Mutating a minibinder against a Eubacteriales ACT domain-containing protein

The surface this binder covers is a helix and the neighbouring strands of the UPF0735 ACT domain-containing protein BN3660_01322, from Eubacteriales. Hydrophobic side chains lie between helix and strands, with charged residues around them.

Target sequence, possibly one domain of the protein: MENAFKFYMVKKKALPEVLLKVAEVNNLLGAGRVKTIREAIDAVGISRSSYYKYKDDIFPIHEKIQGKTITFVMEMEDRPGLLSNVLKVVAECNANILSIHQSIPVNHIALITLSVLVLPTTDDVTELFEKIADARGIHNLKIVSAE

Starting 94-residue minibinder: GEEERRRLLERLRRVIAAAREEAEEILADFERARRQGDPEAAREEALARLRALFRSVLREFQAVDEALGGPDPEYSRLFAEFLQLAVEYWQAVK

Modelled complex:
Amino acid sequence: MENAFKFYMVKKKALPEVLLKVAEVNNLLGAGRVKTIREAIDAVGISRSSYYKYKDDIFPIHEKIQGKTITFVMEMEDRPGLLSNVLKVVAECNANILSIHQSIPVNHIALITLSVLVLPTTDDVTELFEKIADARGIHNLKIVSAE
Amino acid sequence: GEEERRRLLERLRRVIAAAREEAEEILADFERARRQGDPEAAREEALARLRALFRSVLREFQAVDEALGGPDPEYSRLFAEFLQLAVEYWQAVK
């Protein structure tokens, strides 16, 4: 493997059956439904060698994924399409929008407060603020919080 | 435990301090290069250096986040401090 990634995320339906069976054995053991590895392997229907080969290499993704909420404040010129472009940037970085507030423009400038949820699967969070800061008509980007 | 938590958070404080120092150097180099040559080339070089710096710091924060194993208010404050620093210097070169 010539890339730097230690792990990949793969949909369940794309996995070879042997890996799904290894995950099932681990689940039976972890839930306490069987007492021994032999019992679990026999119940699932894989070889002992296949189980030991992969037993530490596959994990379920838990429903609760920790995210971080980042709140930006920025000045935006009063022109059509500028806010939608910012929202597109957020979506392209795989971050979720939690809230948007736009002030009534004063001297052709509106204040935007934008809160986003950044997940472990979100790309580089610095790429997010770089793209927002560089967006046309966006000025004075600031970070208010990062919970 | 608590001693390990304290070590991890102090590591982040040192990372932020070092990042600010490096960002100041990048900004100083940018100002000099802008005056002596092509302003757009100077800007592009400075932004590339800032990106590399930010990614390096993010890796440190990610490692500490994993080691802490859950939410930590001081971690959150330090992360916000880093992001504010990063946005500040990015916009200063822009």

Initially, Leu83 and Val87 on binder helix 3 cover target Phe129 and Ile143, while Arg51 and Asp65 on helix 2 form salt bridges with target Glu130 and Lys68. All structures and binding effects here are computed, not measured. Each candidate is made from, and compared with, the working design, meaning the best so far. Mutations are always in the binder.

1. In the computational screen, Leu58→Phe/Gln84→Ala is predicted to weaken binding greatly. On helix 2, residue 58 trades its contact with target Thr126 for Asp124 and Val125. On helix 3, alanine cannot make glutamine's hydrogen bond to the target's Ile143 backbone. That loss is a plausible cause, though the bulkier phenylalanine may share the blame.

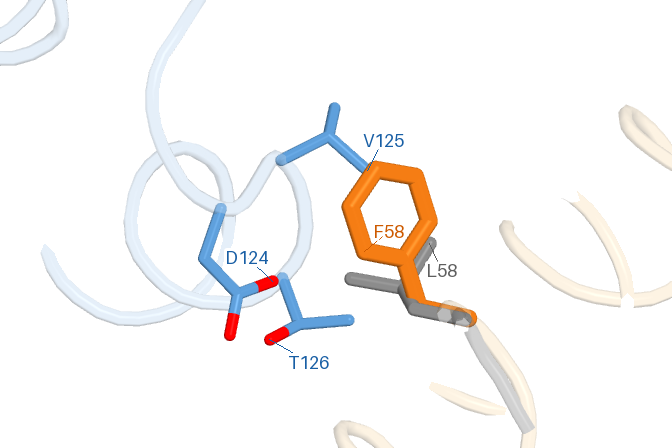
Leu58→Phe beside target Asp124, Val125 and Thr126, with the old side chain gray, the new one orange and target residues blue. The close-ups each come from a single predicted structure, whose polar contacts are dashed; the text follows the consensus of the predictions, so the two can differ.

2. Per the model, Leu58→Lys/Phe79→Asp probably impairs recognition severely. Leu58 rests against target Thr126, and Phe79 on helix 3 against target Lys68 and Ala146. The candidate cannot be placed reliably, perhaps because charged groups are costly to bury where hydrophobic ones sat.

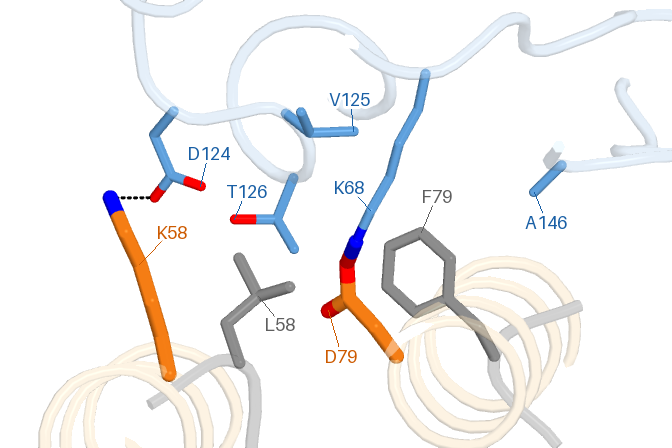
Leu58→Lys/Phe79→Asp with target Lys68, Thr126 and Ala146.

3. The Val87→Tyr/Trp90→Arg candidate's predicted affinity falls sharply. Val87 fits among target Phe129, Leu141 and Ile143, while Trp90, a turn along helix 3, lies on target Glu130 and hydrogen-bonds to Asp134. No dependable complex emerges. Tyrosine may be too big for valine's space, and arginine gives up an aromatic face.

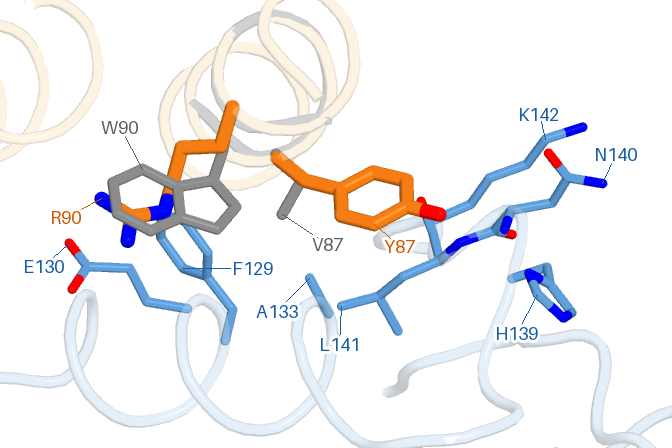
Val87→Tyr/Trp90→Arg overlaid on the earlier pose, near target Phe129, Glu130 and Leu141.

4. Leu58→Gln/Ser76→Asn is predicted to strengthen binding, and becomes the working design. Gln58 keeps leucine's contact with target Thr126 and adds hydrogen bonds to Asp124, Thr126 and the Val125 backbone. On helix 3, Asn76 reaches target Ala146 as well as Glu147. An amide seems suited to the polar start of the target helix, although neither mutation is tested alone.

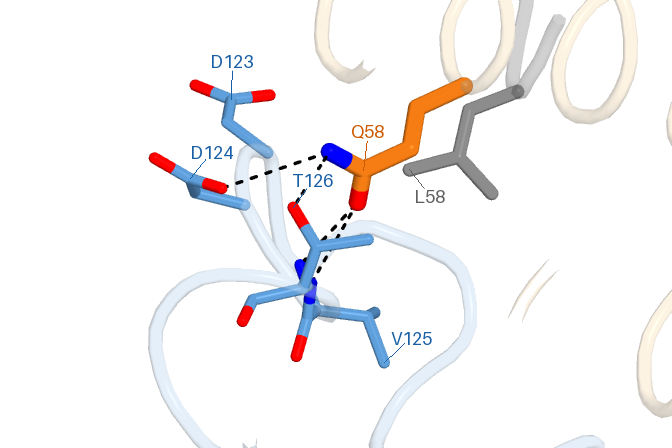
Leu58→Gln beside target Asp124, Val125 and Thr126.

5. According to the model, Asp65→Arg/Asn76→Ile probably damages recognition badly. Asp65 pairs with target Lys68, so arginine would bring like charges together. Isoleucine also removes a polar group beside target Ala146 and Glu147. Both explanations are inferences, since the binder's position becomes uncertain.

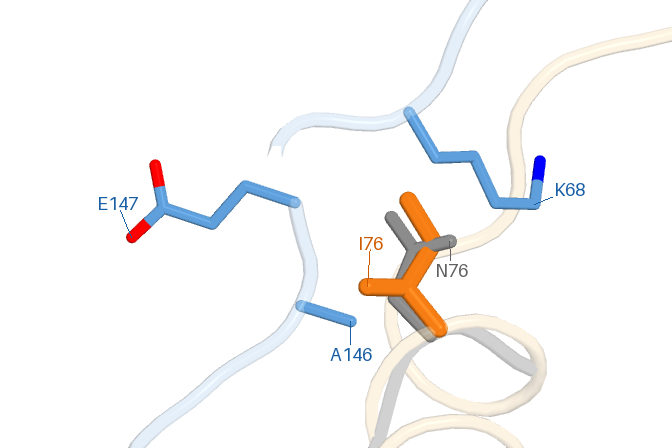
Asn76→Ile overlaid on the earlier pose, near target Lys68, Ala146 and Glu147.

6. With Gln62→Phe/Val87→Tyr, computed affinity drops steeply. Gln62 on helix 2 only grazes target Thr122 and Asp123, whereas Val87 sits in the hydrophobic centre. As in candidate 3, a binder carrying Tyr87 finds no convincing fit, which suggests crowding without proving it.

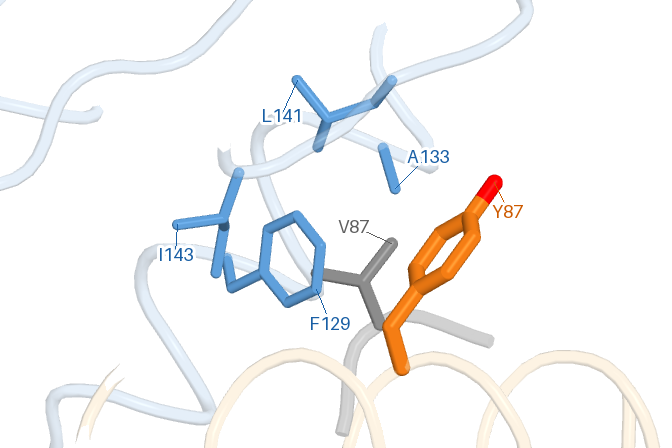
Val87→Tyr among target Phe129, Ala133, Leu141 and Ile143.

7. In the screen, Gln58→Leu/Phe82→His is predicted to weaken binding. Leu58 touches target Val125 but forfeits glutamine's hydrogen bonds. On helix 3, His82 hardly reaches target Thr126, which phenylalanine covers. Binder Trp90 also loses hold of target Asp134. The result fits a preference for an amide at 58, though histidine may contribute.

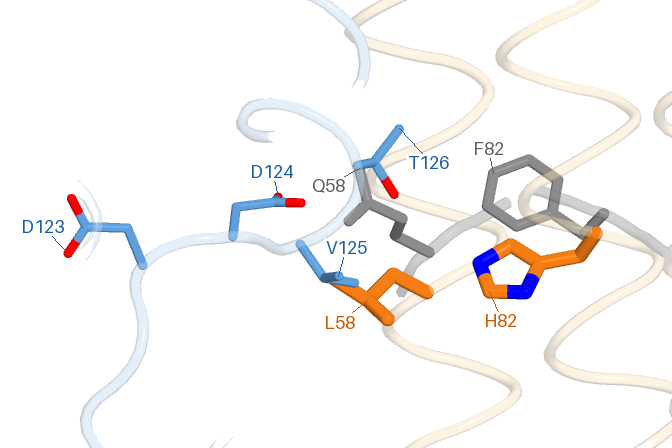
Gln58→Leu/Phe82→His beside target Asp124, Val125 and Thr126.

8. Per the model, Arg55→Asn/Asp65→Thr probably impairs recognition severely. Both helix 2 residues form salt bridges in the working design, Arg55 with target Asp124 and Asp65 with target Lys68. Neutral replacements cannot supply that charge pairing, which may be why no reliable arrangement appears.

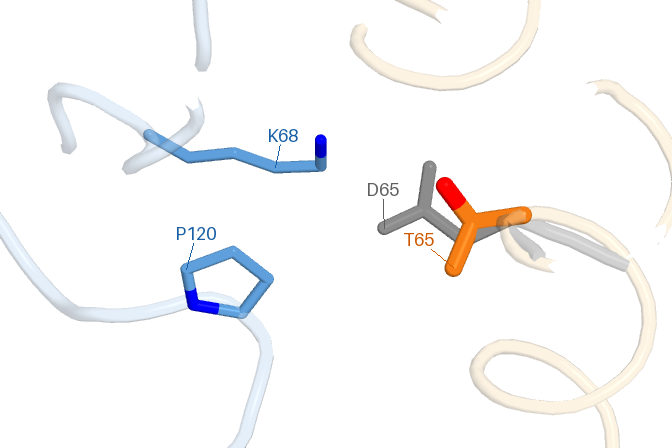
Asp65→Thr overlaid on the earlier pose, near target Lys68 and Pro120.

9. The Glu66→Leu/Trp90→Phe candidate's predicted affinity increases, and both mutations carry forward. On helix 2, Leu66 meets target Pro60, where glutamate had no consistent partner. Phe90 stays on target Glu130 and gains Thr126, giving up tryptophan's hydrogen bond to Asp134. The binder shifts, and its Arg43 now pairs with that aspartate, so the gain could reflect either mutation or the overall repositioning.

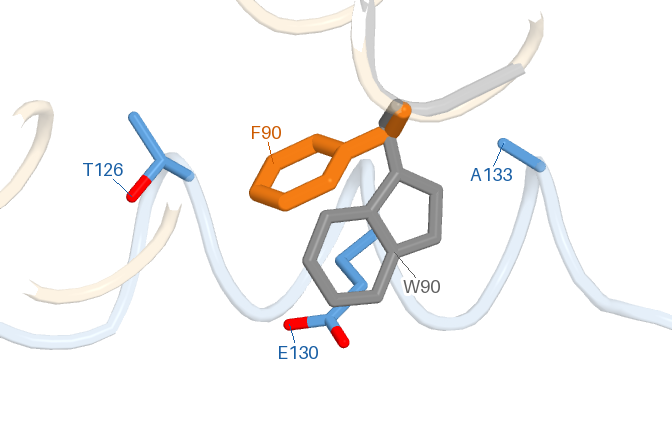
Trp90→Phe near target Thr126, Glu130 and Ala133, with the old binder overlaid on the new pose.

10. Arg11→Leu/Phe90→Asn is predicted to weaken binding greatly. On helix 1, residue 11 loses only a faint touch on target Leu29 and Gly30. Asn90 keeps target Glu130 but loses Thr126, and as the binder moves, its Leu83 leaves target Phe129. New salt bridges elsewhere do not compensate, and the missing ring seems the likelier cause.

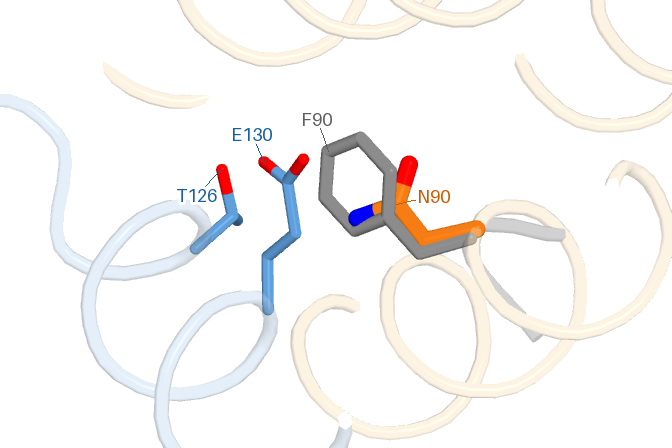
Phe90→Asn near target Thr126 and Glu130, with the old binder overlaid on the new pose.

11. In the model, Leu47→Lys/Gln91→Met probably leaves recognition intact, and is not adopted. Leu47 on helix 2 just brushes target Glu130, whereas lysine forms a salt bridge with Asp134. On helix 3, Met91 lies against target Ala133 and His139, replacing hydrogen bonds to the Asn140 and Leu141 backbone. Gain and loss may cancel, or both may be minor.

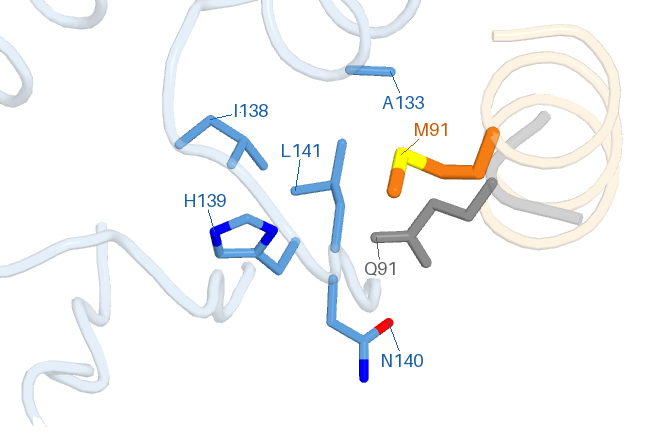
Gln91→Met near target Ala133, His139, Asn140 and Leu141.

12. With Gln62→Asn/Asn76→His, expected affinity is about the same, so the working design stands. Residue 62 remains marginal, near target Thr122. His76 contacts target Ala146 and Glu147, where asparagine at this stage contacts only Glu147. Both edge positions appear to tolerate these polar swaps.

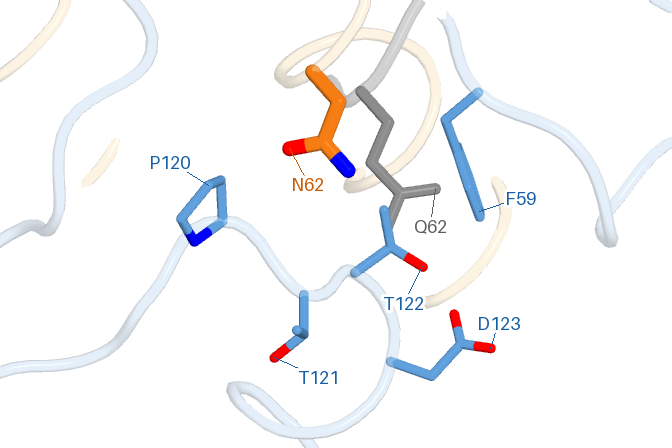
Gln62→Asn near target Phe59, Pro120 and Thr122.

13. In the screen, Gln58→Asn/Phe79→Leu is predicted to strengthen binding, and becomes the working design. Gln58, which since candidate 9 bonds to the target's Thr122 backbone, gives way to a shorter amide that hydrogen-bonds to Asp124. Residue 79 moves from target Ile70 to Lys68 and Ala146. Each mutation keeps similar chemistry in a smaller side chain, possibly allowing a closer fit, but their contributions cannot be separated.

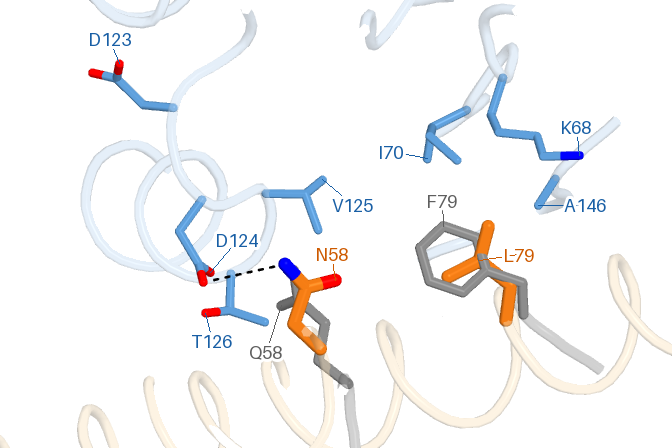
Gln58→Asn/Phe79→Leu with target Lys68, Ile70, Asp124 and Ala146.

14. Per the model, Gln84→Trp/Gln91→Leu probably harms recognition greatly. The glutamines hydrogen-bond to target backbone, Gln84 at Ile143 and Gln91 at Asn140 and Leu141. Without them, no trustworthy placement is found. Since candidate 11 tolerates losing Gln91, albeit alongside a new salt bridge, suspicion falls more on the bulky Trp84.

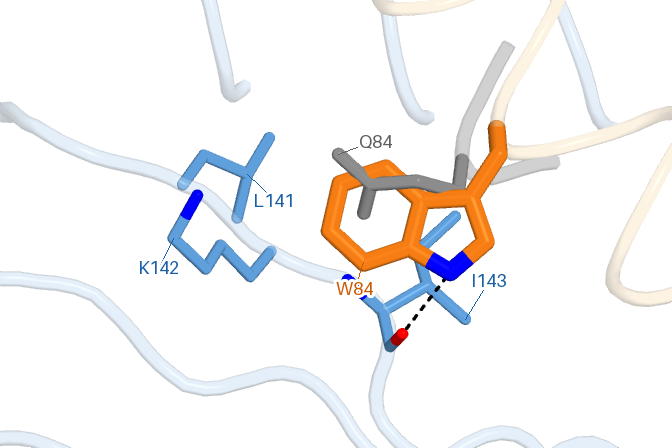
Gln84→Trp beside target Leu141, Lys142 and Ile143.

15. The Phe54→Asp/Leu83→Thr candidate's modelled affinity decreases sharply. Phe54 on helix 2 leans on target Thr126, and Leu83 nestles among target Ile70, Val125, Phe129 and Ile143. The new contacts are too uncertain to read, but threonine probably underfills that hydrophobic patch, while aspartate adds negative charge near an acidic helix.

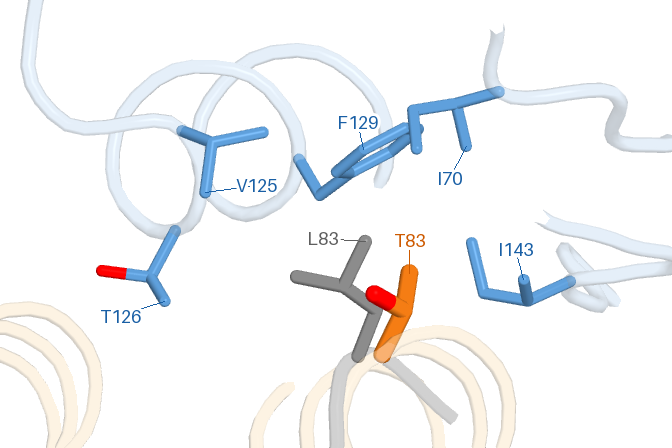
Leu83→Thr overlaid on the earlier pose, among target Ile70, Val125, Phe129 and Ile143.

16. Gln84→Asp/Phe90→Lys is predicted to weaken binding greatly. Asp84 retains a hydrogen bond to the target's Ile143 backbone, and Lys90 gains a salt bridge with target Glu130 and a bond to the Thr126 backbone. However, the ring's packing on Thr126 disappears, as do the binder-to-target pairs Arg43–Asp134, Leu83–Phe129 and the Asn58–Asp124 hydrogen bond. Attractive local contacts can evidently come at a greater cost elsewhere.

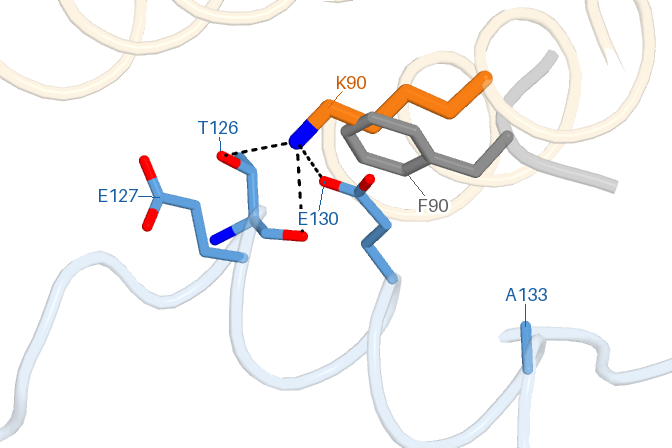
Phe90→Lys near target Thr126, Glu127, Glu130 and Ala133.

17. According to the model, Leu66→Phe/Asn76→Asp probably leaves recognition unchanged, and is not kept. Leu66 by now only skims target Lys64, while phenylalanine reaches Pro60. Asp76 keeps target Ala146 and Glu147 and pairs with Lys68, but binder Asp65 loses its bridge to that lysine. One salt bridge seems simply to replace another.

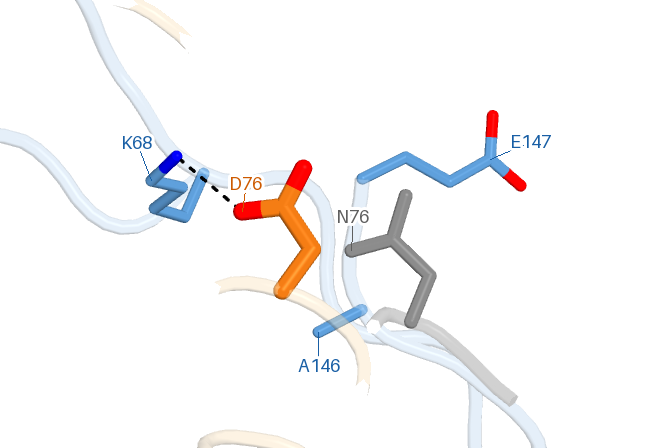
Asn76→Asp near target Lys68, Ala146 and Glu147.

The best design overall is candidate 13, which differs from the start by Leu58→Asn/Glu66→Leu/Ser76→Asn/Phe79→Leu/Trp90→Phe. It is predicted to bind far better than the starting design, with a confidently modelled interface.

Final sequence: GEEERRRLLERLRRVIAAAREEAEEILADFERARRQGDPEAAREEALARLRALFRSVNREFQAVDLALGGPDPEYNRLLAEFLQLAVEYFQAVK

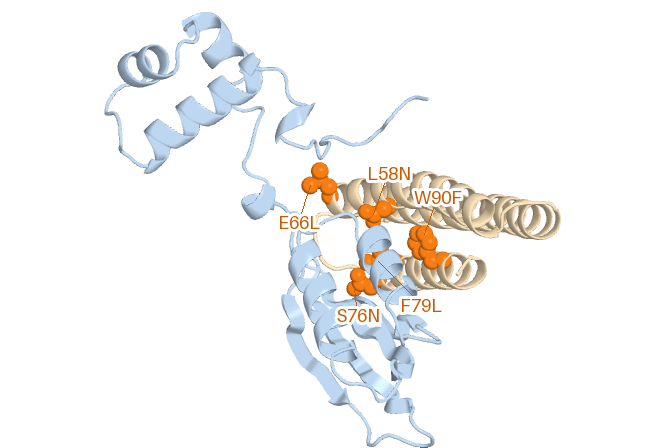
The final complex, with the target pale blue, the binder pale orange and side chains that differ from the start as orange spheres.

What does this target want? Because mutations come in pairs, single-position preferences are inferences. The predictions favor a hydrophobic centre on binder helix 3, with Leu83 and a compact Val87 over target Phe129 and Ile143, Leu79 against target Lys68 and Ala146, and Phe90 across target Thr126 and Glu130. Binder Phe54 and Phe82 also cover that threonine.

Around the centre, they favor neutral amides: Asn58 facing target Asp124, and Gln84 reaching the target's Ile143 backbone. They also favor an acidic partner for target Lys68, supplied by Asp65, while binder Arg43 and Arg51 pair with target Asp134 and Glu130. Binder positions 66, 76 and 91 allow some variation. The predictions argue against tyrosine at 87, small polar or charged replacements at 54, 79, 83 and 90, and giving up Gln84 or Asp65.